A tryptophan on a loop, close to a helix carrying a second tryptophan, marked our site on bacterial L-rhamnose mutarotase, an enzyme that interconverts the two anomers of rhamnose. A computational model judged predicted interfaces throughout, so both structures and binding changes were calculated rather than measured.

Here was the target: MKRIAEIIRVKKDRLSEYVKLHNNIPDEVLVEIKKANISNYSIFLDKETLFAYFEYTGDDFERDMSRMAKSEIIKIWWRKTDLCQEPFLDRDQGDWWKKLEQVFLWSK

And here was our starting 80-residue minibinder: MTLEEQKKLVEELKKDYENLKKVYKSKPPYPEYPLFRLLSNARWILEKLEKDPDMKDEKLKEQVKDLREKIEKVEKEMNQ

The binder's second helix lay across the target's W78 and W96, while its first reached the loop around R91. Every swap was in the binder, and each design was made from the best so far, which I'll call the parent.

We began with E32->T/Y33->T/S40->H/N41->L. E32 had rested against the target's S66, A69 and K70, and Y33 against M65, S66 and W78; S40 had grazed D82 and W96, and N41 had hydrogen-bonded to R91. Together the swaps hurt predicted binding. H40 and L41 both met the target's W96, but the threonines shifted to E62 and G94. Giving up the old helix contacts may have outweighed the gains.

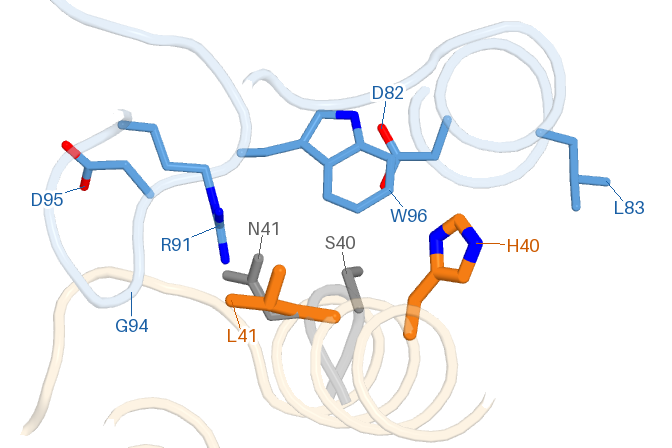
N41->L and S40->H are shown near the target's D82, R91 and W96, with old side chains gray, new ones orange and target residues blue. Only one of the repeated predictions is pictured each time, with dashes for its possible hydrogen bonds; some don't hold up in repeat predictions, and the text doesn't count them.

Next came Y33->V/F36->W/R37->Q/N41->Y. Besides positions 33 and 41, this changed F36, which lay against the target's K75, W78 and R79, and R37, which paired with D82 and leaned on W96. One would expect this variant to bind far more weakly than the parent. The model could not place it reliably, so the blame could not be divided.

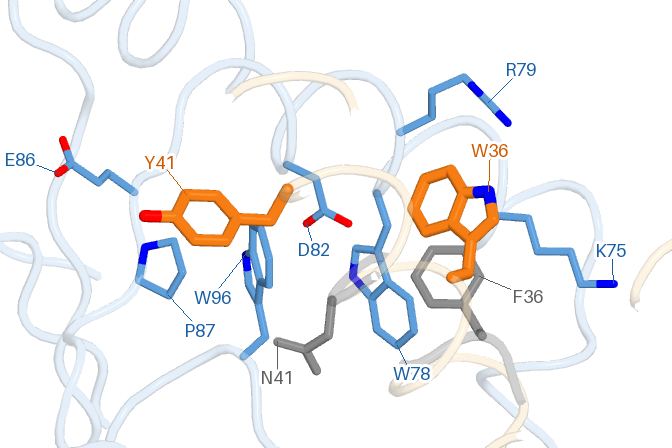
F36->W and N41->Y appear with the target's W78, R79 and W96.

E12->D/F36->Y/R37->P/N41->L again changed that central trio, and shortened E12, the salt-bridge partner of the target's R91. In silico it looked like a major downgrade, with no trustworthy complex. Proline cannot donate a backbone hydrogen bond and may have disturbed the helix, though it was only one suspect.

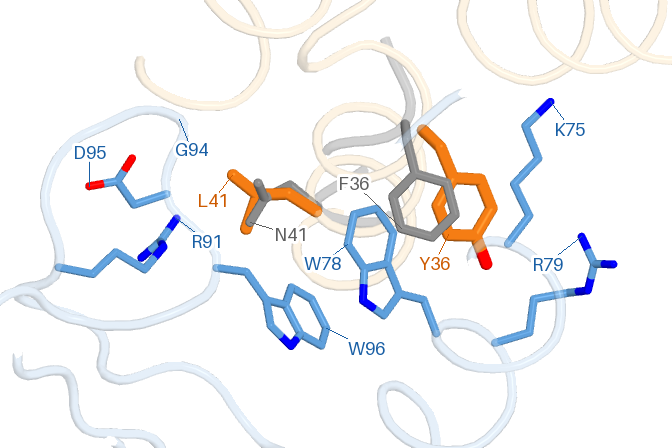
F36->Y and N41->L appear with the target's W78, R91 and W96.

In E5->W/L9->E/R37->M, the first two swaps replaced residues touching the target's L89, and the third removed the charge facing D82. Next to the parent, it was predicted to bind far worse, and its position was uncertain. Methionine kept much of arginine's reach but could form no salt bridge, a plausible part of the cost.

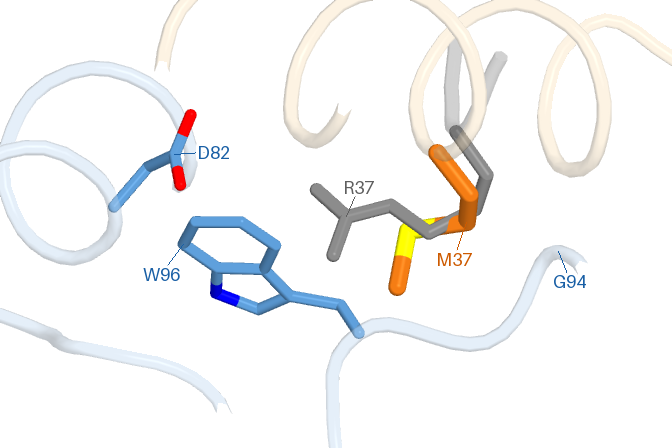
R37->M is shown near the target's D82 and W96.

E32->D simply shortened the side chain lying along the target's S66, A69 and K70. This hurt computed binding. Aspartate only brushed S66 and A69, and since the charge was unchanged, reach seemed to matter.

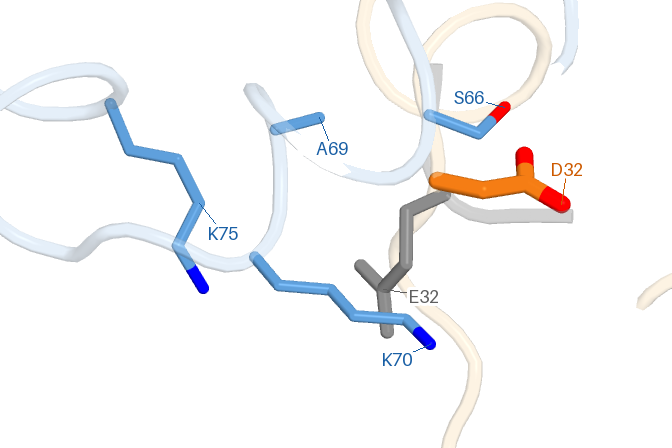
E32->D is shown beside the target's S66, A69 and K70.

L9->H/E32->L/R37->Y/K48->W altered the contacts with the target's L89 and S66, along with the salt bridges from R37 to D82 and K48 to E86. We would expect much weaker binding. No dependable arrangement emerged; perhaps larger rings were poor compensation for lost charge pairs.

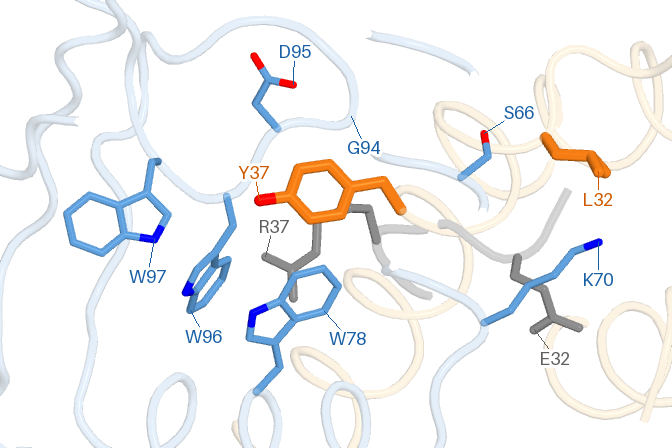
R37->Y and E32->L appear with the target's S66, W78 and W96.

F36->M changed only the ring nestled against the target's K75, W78 and R79. Computationally, it was a severe downgrade, and the binder found no convincing placement. Methionine is hydrophobic too, so this patch probably wanted the flat, rigid shape of phenylalanine.

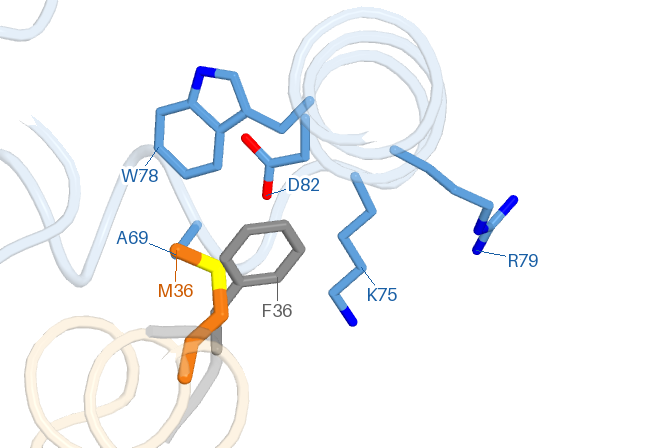
F36->M is shown among the target's K75, W78 and R79.

E32->F/Y33->D/W44->R replaced both residues by the target's S66, plus the tryptophan covering E86, P87 and W96. The model had it binding much worse than the parent and gave no reliable structure. Putting charges where two aromatic rings had packed was a likely cost.

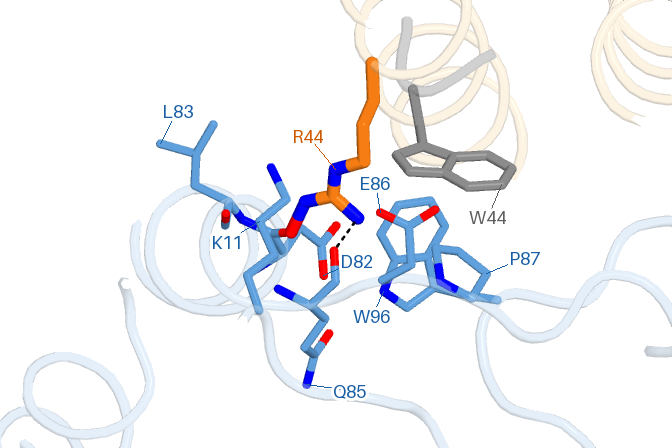
W44->R appears with the target's E86, P87 and W96.

Then came E5->H/Y33->L/N41->L, at residues touching the target's L89, W78 and R91, respectively. These swaps greatly hurt predicted binding, leaving the docking unresolved. Leucine offered neither tyrosine's broad face nor asparagine's hydrogen bonds, and either loss could have mattered.

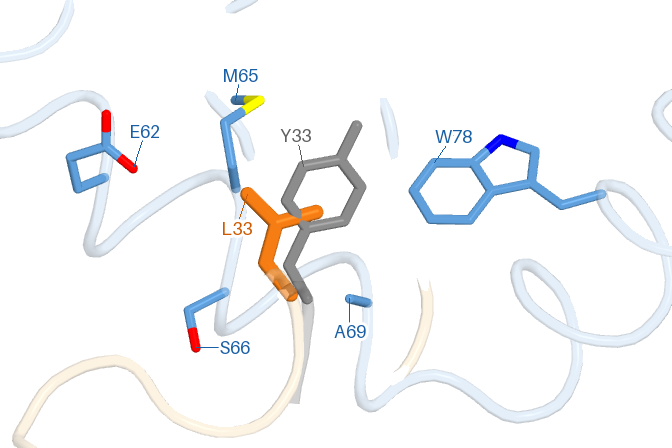
Y33->L is shown near the target's M65, S66 and W78.

D16->E lengthened a first-helix residue that hydrogen-bonded to the target's Q93. One would expect this variant to bind more tightly, and it became the parent. The same bond remained, so the contacts did not explain the gain; glutamate's greater liking for helices might have contributed.

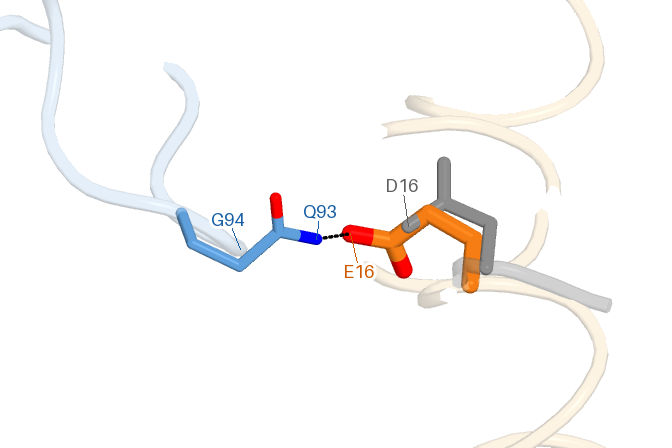
D16->E is shown beside the target's Q93 and G94.

W44->Y put a smaller ring where tryptophan now hydrogen-bonded to the target's E86 and covered P87 and W96. In silico, this looked like a steep downgrade. With no credible complex to inspect, I could only suspect that lost surface mattered in this parent.

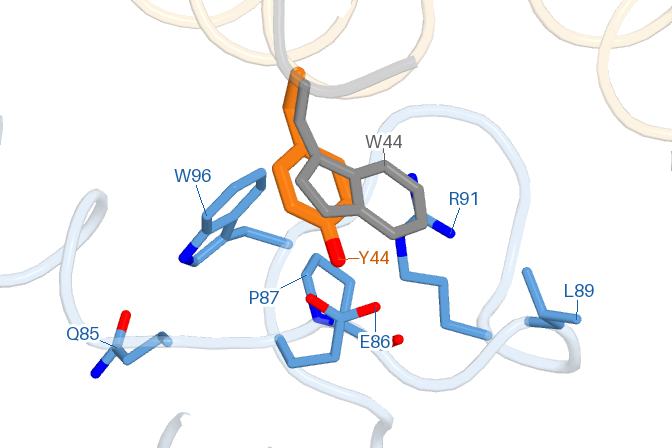
W44->Y, laid onto the earlier design's pose, appears with the target's E86, P87 and W96.

E16->Y/N19->E/E32->F/W44->Y combined that swap with three others. E16 had bonded to the target's Q93, N19 had no steady partner, and E32 had touched S66 and A69 and paired with K75. This variant was predicted to bind better than the parent, and all four swaps were carried forward.

Y44 kept tryptophan's contacts, including the hydrogen bond to the target's E86, while F32 lay on S66, A69 and K70. The binder's S40 settled against W96, and N41 gained a bond to the backbone of D95. Meanwhile, the first helix let go of L89 and lost its salt bridge to R91, with Y16 only skimming that loop. The grip seemed to have shifted toward the second helix. No single swap earned the credit, but the effect of tyrosine at 44 evidently depended on its company.

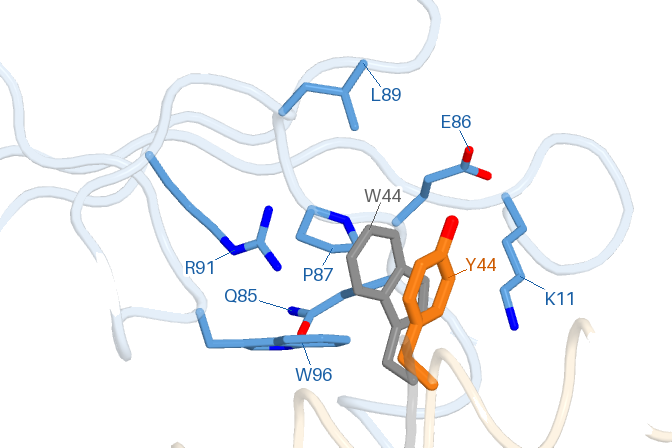
W44->Y is shown with the target's E86, P87 and W96.

L3->R changed a residue with no lasting target contact. It neither helped nor hurt predicted binding, so the parent stayed. Arginine found no partner either, and the binder's P34 slipped off the target's E62 at no apparent cost.

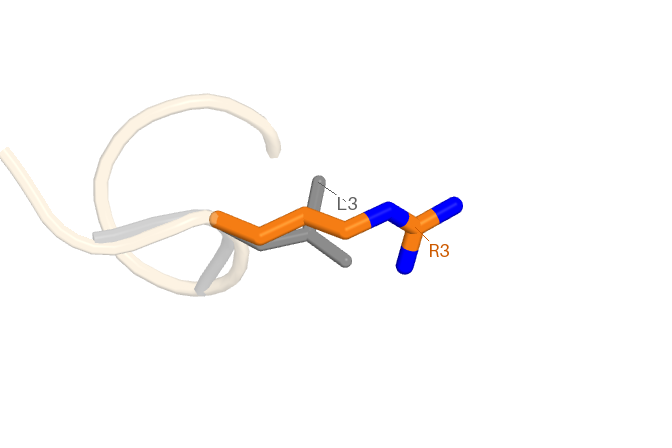
L3->R is shown with no target residue close enough to draw.

L3->R/Y30->G/Q63->E added swaps at Y30, which grazed the target's S66, and the binder's Q63, which had no regular partner. We would expect far weaker binding, and the model settled on no placement. Since L3->R alone was neutral, suspicion fell on the others; glycine may have loosened the start of the second helix.

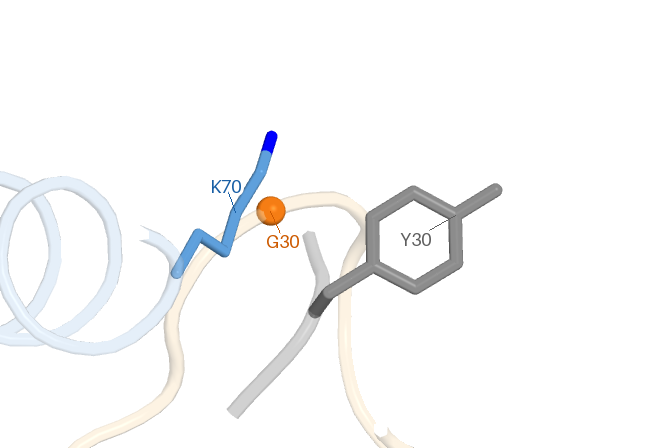
Y30->G, laid onto the earlier design's pose, appears near the target's K70.

Y30->F/R43->Y/Y44->W/I71->V covered the light touch on the target's S66, an arginine against the like-charged R79, the ring on P87, and I71, away from the interface. By calculation, it was a large downgrade. Yet Y43 still touched the target's R79 and W44 kept the same partners, while F30 and P34 lost their contacts. Those small changes hardly explained the drop, but removing an apparent repulsion had guaranteed nothing.

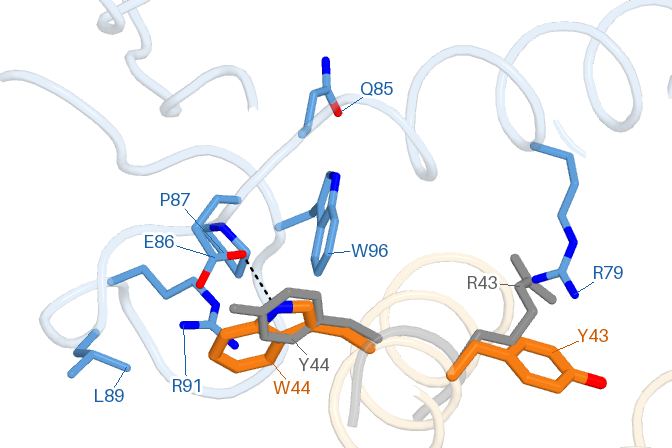
Y44->W and R43->Y appear with the target's R79, E86 and W96.

K76->E reversed a third-helix charge with no steady target partner. The variant was modelled to bind about as well as the parent, which we kept. Glutamate made no lasting contact either, presumably why the charge mattered little.

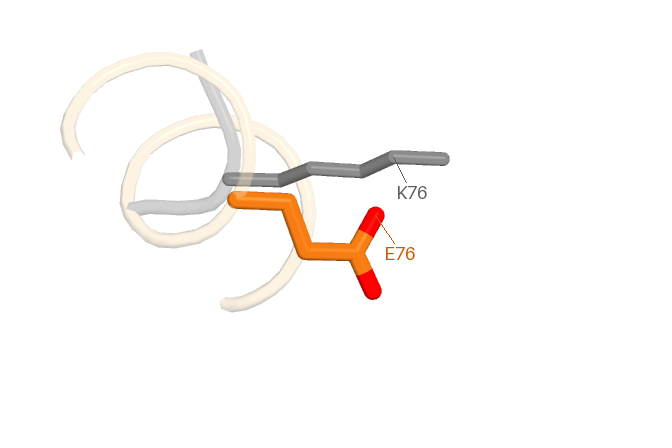
K76->E is shown with no target residue within drawing range.

F32->D/Y33->K/F36->N replaced three rings spread along the target from M65 to R79. This badly hurt computed binding, and no reliable complex formed. Polar side chains probably could not supply the same packing, consistent with the sensitivity of position 36 on its own.

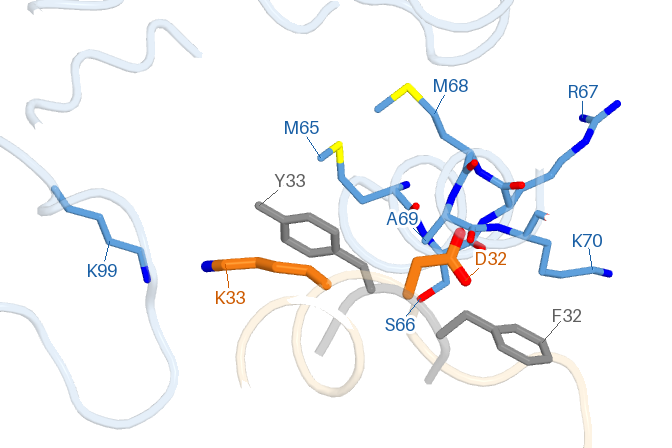
Y33->K and F32->D, laid onto the earlier design's pose, appear with the target's M65, S66 and A69.

F36->Q/N41->G/E47->Q changed the ring on the target's W78, the hydrogen bonds to R91 and D95, and a salt bridge to K11. One would expect much looser binding, and the docking was again uncertain. Losing the ring might have sufficed, so this said little about the other two swaps.

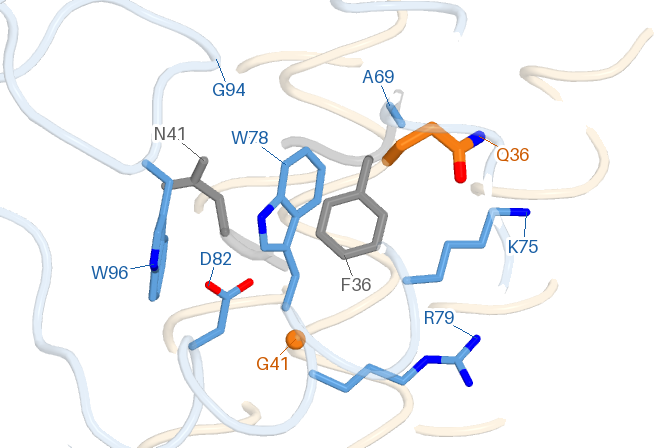
F36->Q and N41->G appear with the target's W78, R79 and W96.

S26->E/P31->N/F32->E changed a loop residue with no regular contact, a proline brushing the target's S66, and the ring on S66, A69 and K70. In silico it looked like an upgrade, and it became the parent. E26 and N31 added no contacts themselves, and E32 still lay on the target's S66 and K70. But the binder's P29 now bonded through its backbone to S66, and Y30 reached the target's D60 with a hydrogen bond. Removing proline may have let the helix's start resettle, although no design tested that alone.

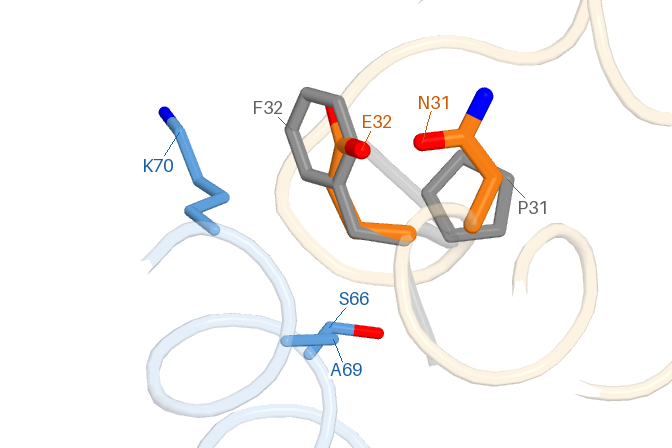
F32->E and P31->N are shown near the target's S66, A69 and K70.

That design was the best overall, with a confidently modelled interface and far better predicted binding than the start. Its net changes were D16->Y/N19->E/S26->E/P31->N/W44->Y, position 32 having returned to glutamate.

Its sequence was: MTLEEQKKLVEELKKYYEELKKVYKEKPPYNEYPLFRLLSNARYILEKLEKDPDMKDEKLKEQVKDLREKIEKVEKEMNQ

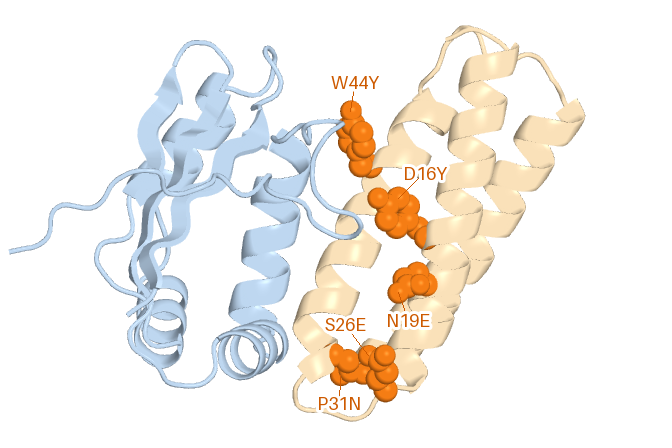
The whole final complex shows the target in pale blue, the binder in pale orange, and side chains that differ from the start as orange spheres.

So what did this target want? The predictions favored a binder whose second helix carried the interface, with phenylalanine at 36 against the target's K75, W78 and R79, and tyrosine at 33 over M65 and W78. They favored arginine at 37 pairing with the target's D82, and small polar residues at 40 and 41, hydrogen-bonding to D82, R91 and D95 while touching W96. Of these positions, only 36 was tested alone.

At one end, position 44 suited a hydrogen-bonding aromatic over the target's E86, P87 and W96, with tyrosine succeeding only alongside other swaps. At the other, position 32 suited glutamate or phenylalanine, large enough to lie along the target's S66 and K70, while Y30 reached D60. The predictions argued against shortening 32 to aspartate, stripping the central rings or the charge at 37, and probably against glycine or proline in the middle of the binding helix. Changing charges at the remote positions 3 and 76 bought nothing on its own.